Scientist: The target is a DUF1330 domain-containing protein from Actinomycetota: MPEPQKPLHLCCLLWAHDDTADALTRYEDTVLDLLAEHGGAVVSRVIGAGHDGTPHEVQILSMADRDALDAYLADPRRVALADERDRTIARTDVFEVDIRTGGTSSL

The starting binder is a nanobody: QVQLVESGGGLVQAGGSLRLSCAASGFTSSQTHFAWFRRAPGKEREFVAAIIVINGETFYTDSVKGRFTISRDHAKNTVSLQMNSLRPEDTAVYYCATSSRLSMGVYWGQGTRVTVSA

A model of the two together, with the target as the first chain:
Amino acid sequence: MPEPQKPLHLCCLLWAHDDTADALTRYEDTVLDLLAEHGGAVVSRVIGAGHDGTPHEVQILSMADRDALDAYLADPRRVALADERDRTIARTDVFEVDIRTGGTSSL
Amino acid sequence: QVQLVESGGGLVQAGGSLRLSCAASGFTSSQTHFAWFRRAPGKEREFVAAIIVINGETFYTDSVKGRFTISRDHAKNTVSLQMNSLRPEDTAVYYCATSSRLSMGVYWGQGTRVTVSA
Repeated sequence: MPEPQKPLHLCCLLWAHDDTADALTRYEDTVLDLLAEHGGAVVSRVIGAGHDGTPHEVQILSMADRDALDAYLADPRRVALADERDRTIARTDVFEVDIRTGGTSSL
Repeated sequence: QVQLVESGGGLVQAGGSLRLSCAASGFTSSQTHFAWFRRAPGKEREFVAAIIVINGETFYTDSVKGRFTISRDHAKNTVSLQMNSLRPEDTAVYYCATSSRLSMGVYWGQGTRVTVSA
């Protein structure tokens, strides 16, 4: 029997160009909807104001493995939006992470 | 750094053929796909064709299906676009593009001009 797969977890940091923050969010809404078809999911997605060099979005993504990630990145529906991506996203940083759970807020 | 150099553009009569080529250099082991885009005069850049590195699948915008063929020479790290049955509306600057799983950014060539005369 195959061993259980360990998911690939990614942290994605996204910066908009000047005045493209709403367009960045709409672009990400569109492409993140494709994740489920590739064995992926959005674990957490947070949107900030982008002040003082902070990213506009921080996303924690889960993918089944590297092949699933590659398939998502190369999905033709995503690829066709490359010019829109370039116009709306100024910078992306992506790196693998381990997710830790813990703590409970009493607020 | 990934660098893309397009070639093969030119002037051709309607109904004719032209073959574009894109040579990629730099970090290419992490590339997920290669694509061709085009920008017609006064218009936004639009998707034309893509080829997926891991499995070789190809995709085309509807207006070019059956006329254009994208292909990749893995050993030479080049991508080609064979354009047959050309029409005046195919007149555009054609751009090669690629992306990497390491940055997700899009890398563009400078483009090659294709003019199709009636």

Where do they meet?

Colleague: Mostly on the target's helices, where L73, A74, P76, V79 and A82 offer nonpolar surface among charged residues such as D70, R78 and D83. The site extends to strand residues, including C12, T92 and V94. Numbering is sequential along each chain, not by an antibody scheme. All structures and binding effects here are a model's informed guesses, not measurements.

Scientist: Call the best design so far the template. The first round pairs A35W in CDR1 with M104E in CDR3. A35 grazes target V79, while M104 lies against L73, T92 and V94 and makes a backbone hydrogen bond to R85. Should this variant bind worse?

Colleague: Yes, it is predicted to be far worse, with no reliable pose. Added bulk at 35 or a charge on nonpolar surface could be responsible, but this round cannot separate them.

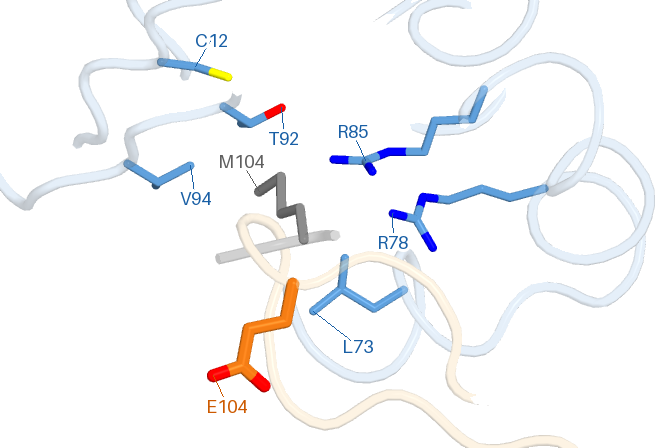
M104E near target L73, T92 and V94, with the old side chain gray, the new one orange and target residues blue. Here and below, any dashes link polar atoms that lie close in one sampled model; the text counts only contacts that most of the models share.

Scientist: Back on the starting design, what would you anticipate from S99Q with M104F? S99, also in CDR3, has no stable contact, and M104 covers that patch around target L73.

Colleague: A predicted improvement, so this becomes the template. Q99 hydrogen-bonds to target R78. F104 keeps L73, V94 and the backbone bond, trading T92 for C12 and L69. The ring plausibly fills a hydrophobic recess better, though either mutation could supply the gain.

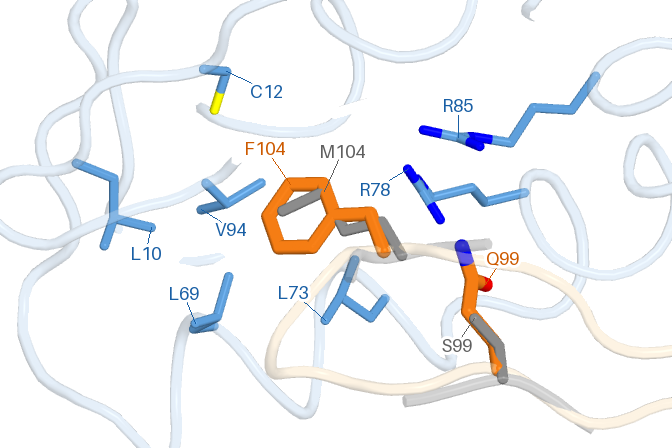
M104F and S99Q with target C12, L69, L73, R78 and V94.

Scientist: T32 in CDR1 rests on target D70 and L73. Give me a call on T32E: keep, cut or indifferent?

Colleague: Cut; predicted binding worsens sharply. E32 loses L73 and presses its negative charge toward D70, which probably repels it. Binder F104 also loses target C12.

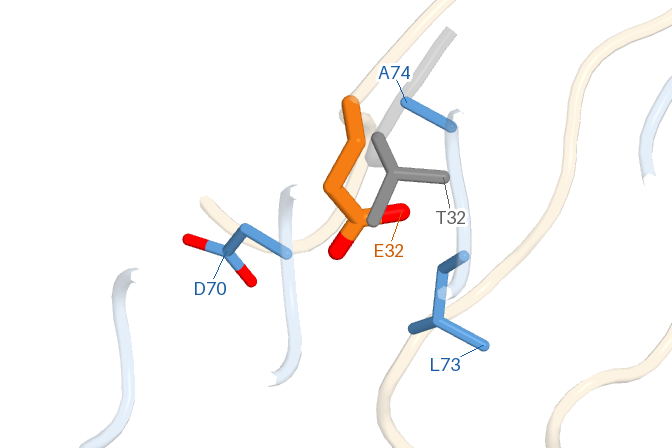
T32E with target D70, L73 and A74.

Scientist: F104 sits among target C12, L69, L73 and V94. Is F104Y a tighter or a looser binder than the template?

Colleague: Looser, in the model. Y104 exchanges C12 and L69 for T92, and a new hydrogen bond from binder W108 to target D86 does not compensate. The hydroxyl may be unwelcome in the recess, since burying it means giving up bonds to water.

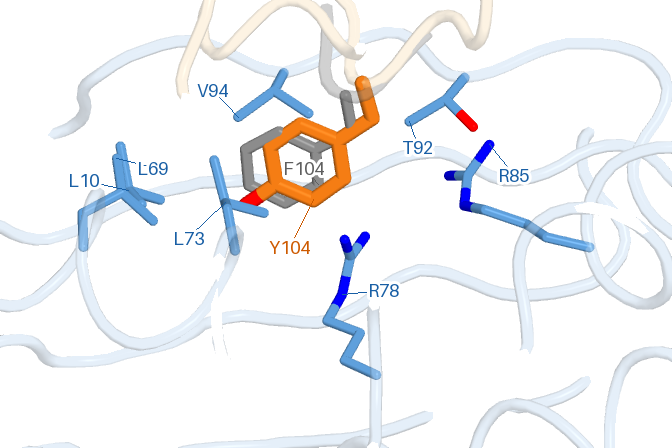
F104Y with target L69, L73, T92 and V94.

Scientist: Next come A35P and, in CDR2, F59V. A35 is just within reach of target V79, and F59 leans on P76. Should binding suffer?

Colleague: Yes, the predicted loss is large. P35 settles against V79 and V59 still meets P76, so the contacts alone don't explain it. Proline might disturb the binder's strand, and valine offers less surface than an aromatic ring.

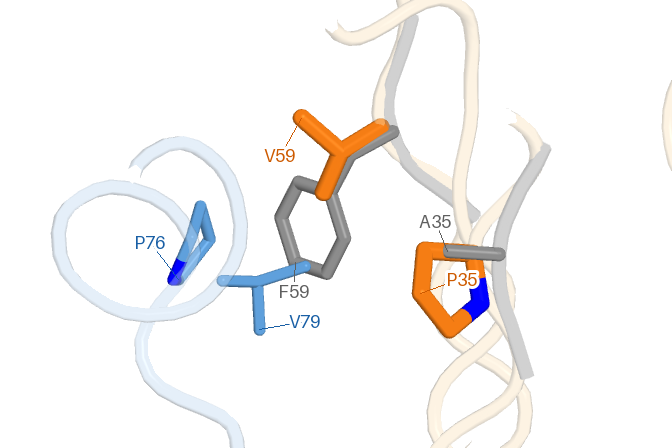
F59V and A35P with target P76 and V79.

Scientist: R101 in CDR3 lies along target D70 and forms a salt bridge with it. What do you expect of R101K?

Colleague: A decline in computed binding. K101 keeps the bridge but loses the packing, and binder F104 shifts from target C12 to T92. Charge alone seems insufficient here; arginine's flat end may fit against D70 better than lysine's small tip.

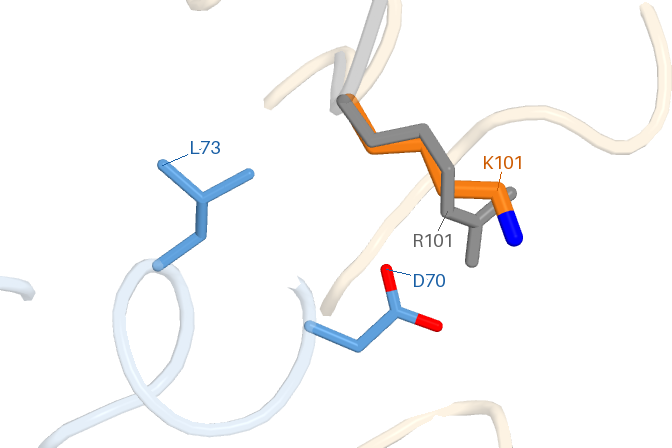
R101K with target D70 and L73.

Scientist: H33 in CDR1 touches target V79, and F104 occupies the recess by C12 and L69. What's your call on H33L with F104Y?

Colleague: Cut; the prediction is much worse, and no trustworthy pose emerges. Tyrosine already hurts alone. Leucine may add to the damage in this combination, but there are no dependable contacts to show how.

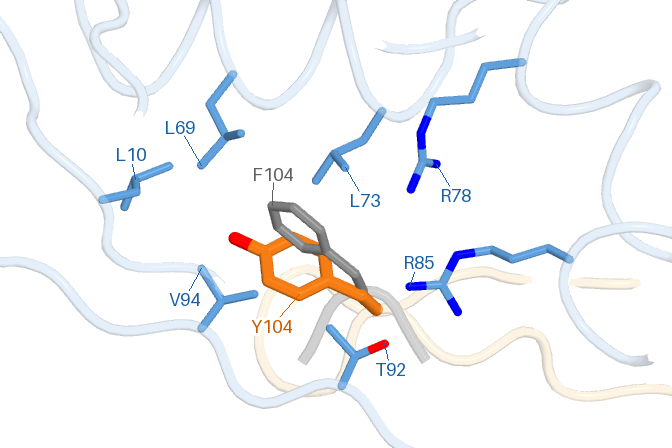
F104Y with target L69, L73, R85 and V94.

Scientist: I54 in CDR2 only brushes target D67. Is I54S tighter or looser?

Colleague: Neither; predicted affinity about matches the template, which stays. S54 has no lasting contact, suggesting that this edge position contributes little. Other contacts come and go, including a lost salt bridge between binder E44 and target R87, with no clear net effect.

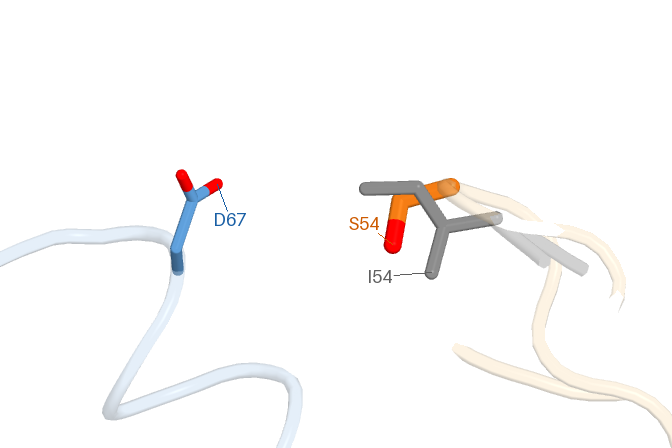
I54S with target D67.

Scientist: G105 in CDR3 has no regular partner on the target. Should G105D bind worse?

Colleague: No, it is expected to bind about the same, so glycine stays. D105 merely skims target T92, and its charge probably remains in water.

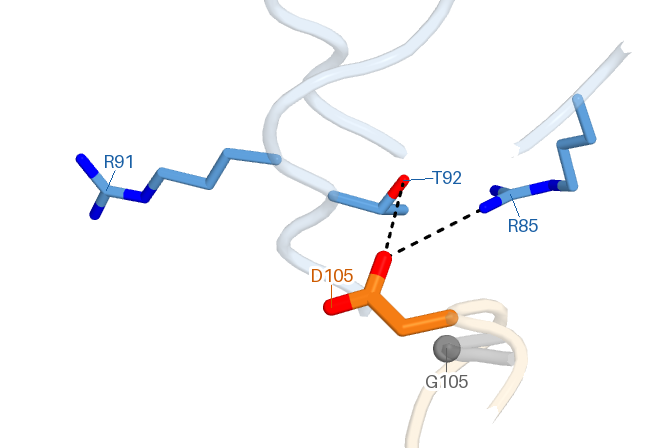
G105D with target R85, R91 and T92.

Scientist: What would you anticipate from A35W alone, replacing that alanine at the fringe of target V79?

Colleague: A steep predicted decline, again without a reliable pose. So this mutation is harmful even without M104E. An alanine with little contact need not have space beside it, and tryptophan probably crowds its neighbours.

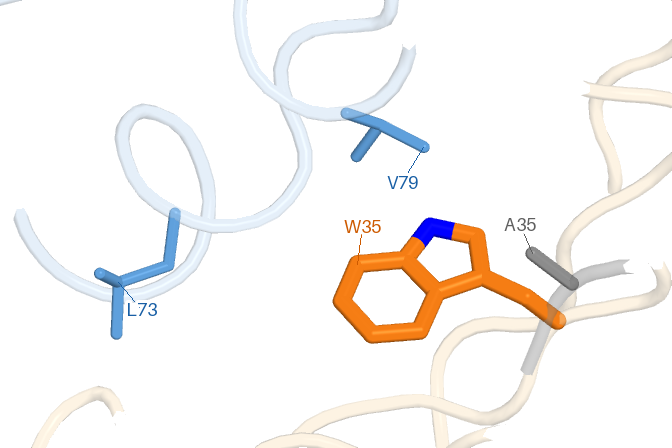
A35W with target L73 and V79.

Scientist: F59M replaces the binder's ring on target P76. Keep, cut or indifferent?

Colleague: Cut; modelled binding weakens, although M59 still touches P76. Aromatic faces stack well against proline, and a flexible methionine may give a poorer version of the same contact. That would also fit the earlier pair containing F59V.

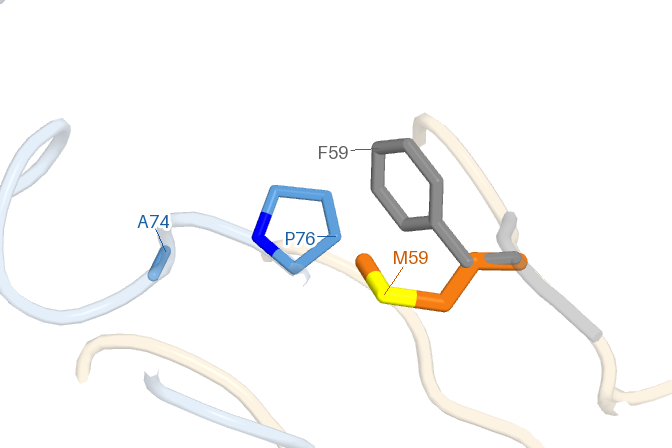
F59M with target A74 and P76.

Scientist: Back to binder T32, against target D70 and L73. Does T32D tighten or loosen binding?

Colleague: It is predicted to loosen it, though less than glutamate does. D32 puts a like charge near D70, and binder F104 again loses target C12. However, D32 retains L73 and hydrogen-bonds to the target backbone at A74, which may soften the penalty.

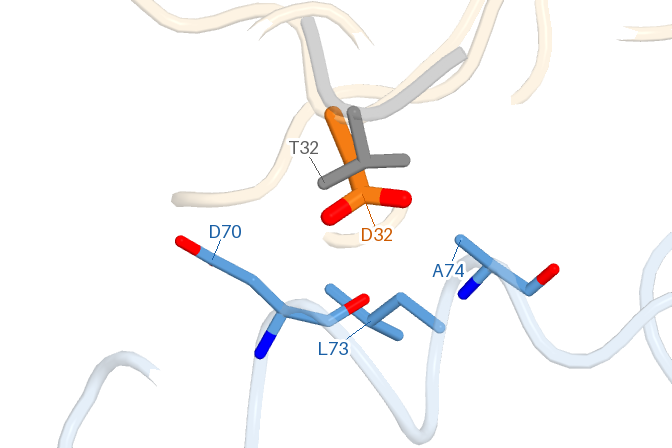
T32D with target D70, L73 and A74.

Scientist: I52 in CDR2 contacts target A74. Should I52K bind worse than the template?

Colleague: No, it is predicted to bind better, and K52 joins the template. It still contacts A74 and forms no new salt bridge, so the contacts leave the gain unexplained. Perhaps its hydrocarbon stem preserves the packing while its charge suits a helix carrying target D67 and D70.

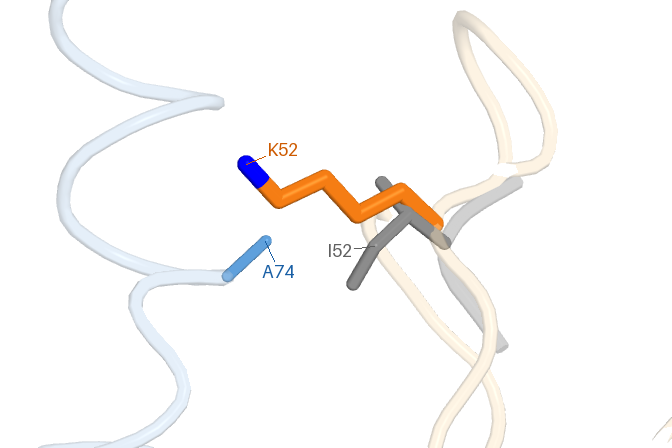
I52K with target A74.

Scientist: What do you expect from T32R, putting a positive charge where threonine meets target D70 and L73?

Colleague: A large drop in predicted binding. R32 does form a salt bridge with D70, but it leaves L73, and binder F104 loses target C12. Both charges fare badly here, and the longer side chains fare worst, so size and fit probably matter beyond any repulsion.

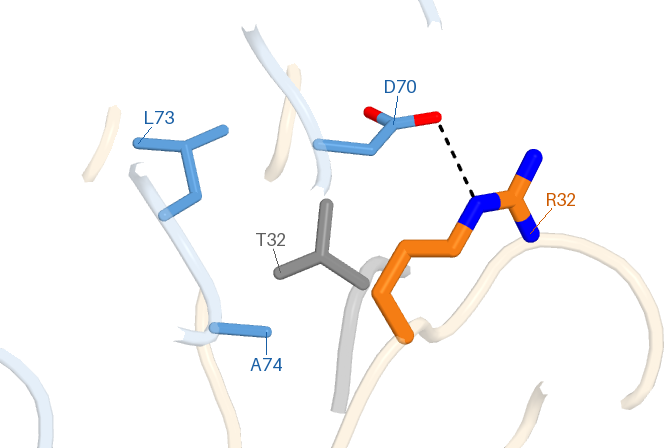
T32R with target D70, L73 and A74.

Scientist: Give me a call on F59V with F104L. They replace the ring on target P76 and the ring reaching C12 and L69.

Colleague: Cut; computed binding is far weaker. V59 retains P76, but L104 gives up C12 and L69 for T92. Binder T32 and R101 also stop packing against target D70. Smaller side chains probably fill both sites less well, though their shares of the loss are unknown.

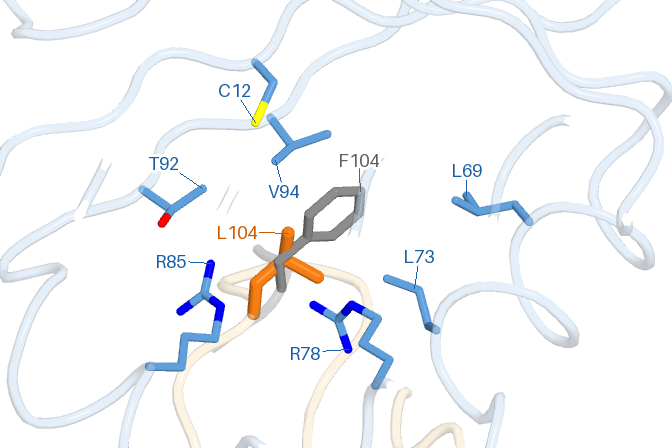
F104L with target C12, L69, L73, T92 and V94.

Scientist: In this template, H33 touches target A74 and V79, while R101 bridges to D70. Is H33L with R101H tighter or looser?

Colleague: Neither, by prediction, so the template stands. L33 keeps both partners, and H101 lies against D70 with a hydrogen bond. Binder Q99 gains contact with target L73, while binder T32 loses its packing and F47 leaves target V79. Gains and losses may cancel, so neither mutation is shown to be neutral alone.

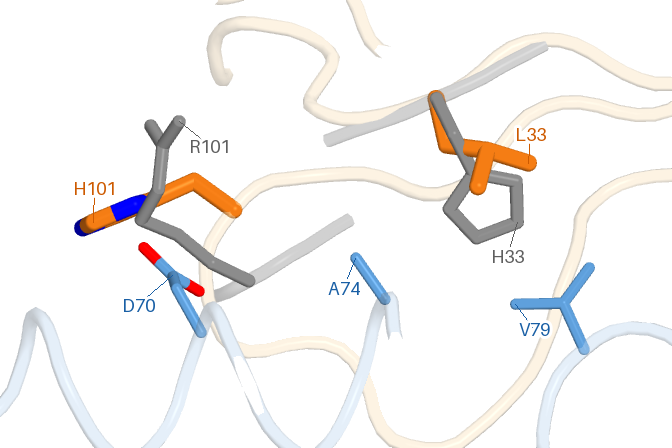
R101H and H33L with target D70, A74 and V79, the old binder overlaid on the new pose.

Scientist: K52M removes the charge from the binder residue on target A74. Should that bind worse?

Colleague: Yes, the model puts it below the template, even though M52 reaches target A71 as well as A74. Lysine now outperforms both isoleucine and methionine, which supports the idea that its charge is worth more here than extra nonpolar contact.

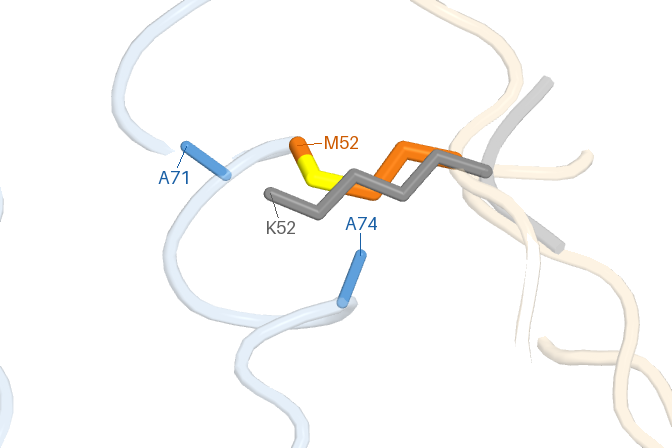
K52M with target A71 and A74.

Scientist: What would you anticipate from I54G, removing the side chain that grazes target D67?

Colleague: Essentially no predicted change, and I54 stays. Like serine, glycine makes no persistent contact, so the interface seems not to depend on this side chain.

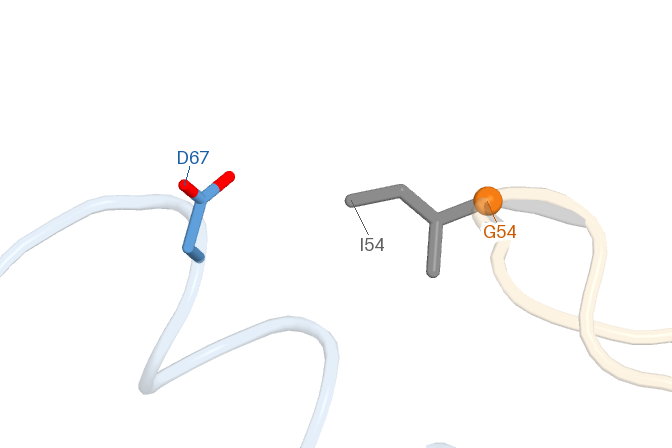
I54G with target D67.

Scientist: H33W enlarges the binder's ring against target A74 and V79. Keep, cut or indifferent?

Colleague: Keep; predicted binding improves, and W33 enters the template. It holds A74 and V79, extends to A82 and hydrogen-bonds to the target backbone at L73. Binder F59 gains target V79, although R101 loses its packing on target D70. The indole likely helps by combining a broad nonpolar face with a hydrogen-bond donor.

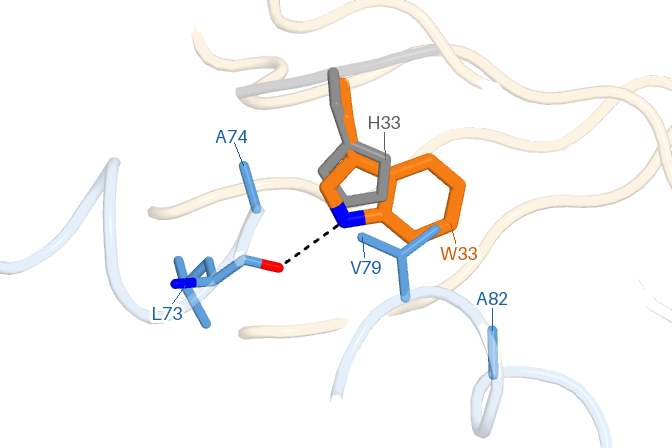
H33W with target L73, A74, V79 and A82.

Scientist: Which design comes out best overall?

Colleague: The one carrying H33W, I52K, S99Q and M104F. Its interface is confidently modelled, and it is predicted to bind far better than the starting design: QVQLVESGGGLVQAGGSLRLSCAASGFTSSQTWFAWFRRAPGKEREFVAAIKVINGETFYTDSVKGRFTISRDHAKNTVSLQMNSLRPEDTAVYYCATQSRLSFGVYWGQGTRVTVSA

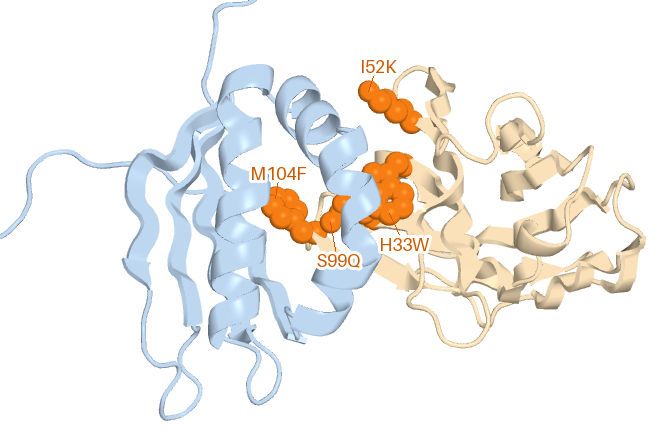
The final complex, with the target pale blue, the binder pale orange and side chains that differ from the start as orange spheres.

Scientist: So what does this target want from a binder?

Colleague: The predictions favor well-placed aromatic rings: F104 in the recess formed by target C12, L69, L73 and V94, W33 across A74, V79 and A82, and F59 on P76. Around them, they favor K52 by target A74 and R101 paired with D70. Q99 bonds to target R78, though its benefit is never separated from that of F104. The binder's framework also takes part, untested by mutation: F37, F47 and W108 cover the target's V79 to D83 stretch, while E44 and R45 form salt bridges.

They also favor leaving binder T32 small and uncharged and A35 as alanine, whereas positions 54 and 105 tolerate the changes tried. They argue against tryptophan at 35, a hydroxyl on F104, lysine at 101, and losing the ring at 59 or the charge at 52. An added contact is no guarantee either: R32 gains a salt bridge and M52 gains packing, yet both are predicted to bind worse.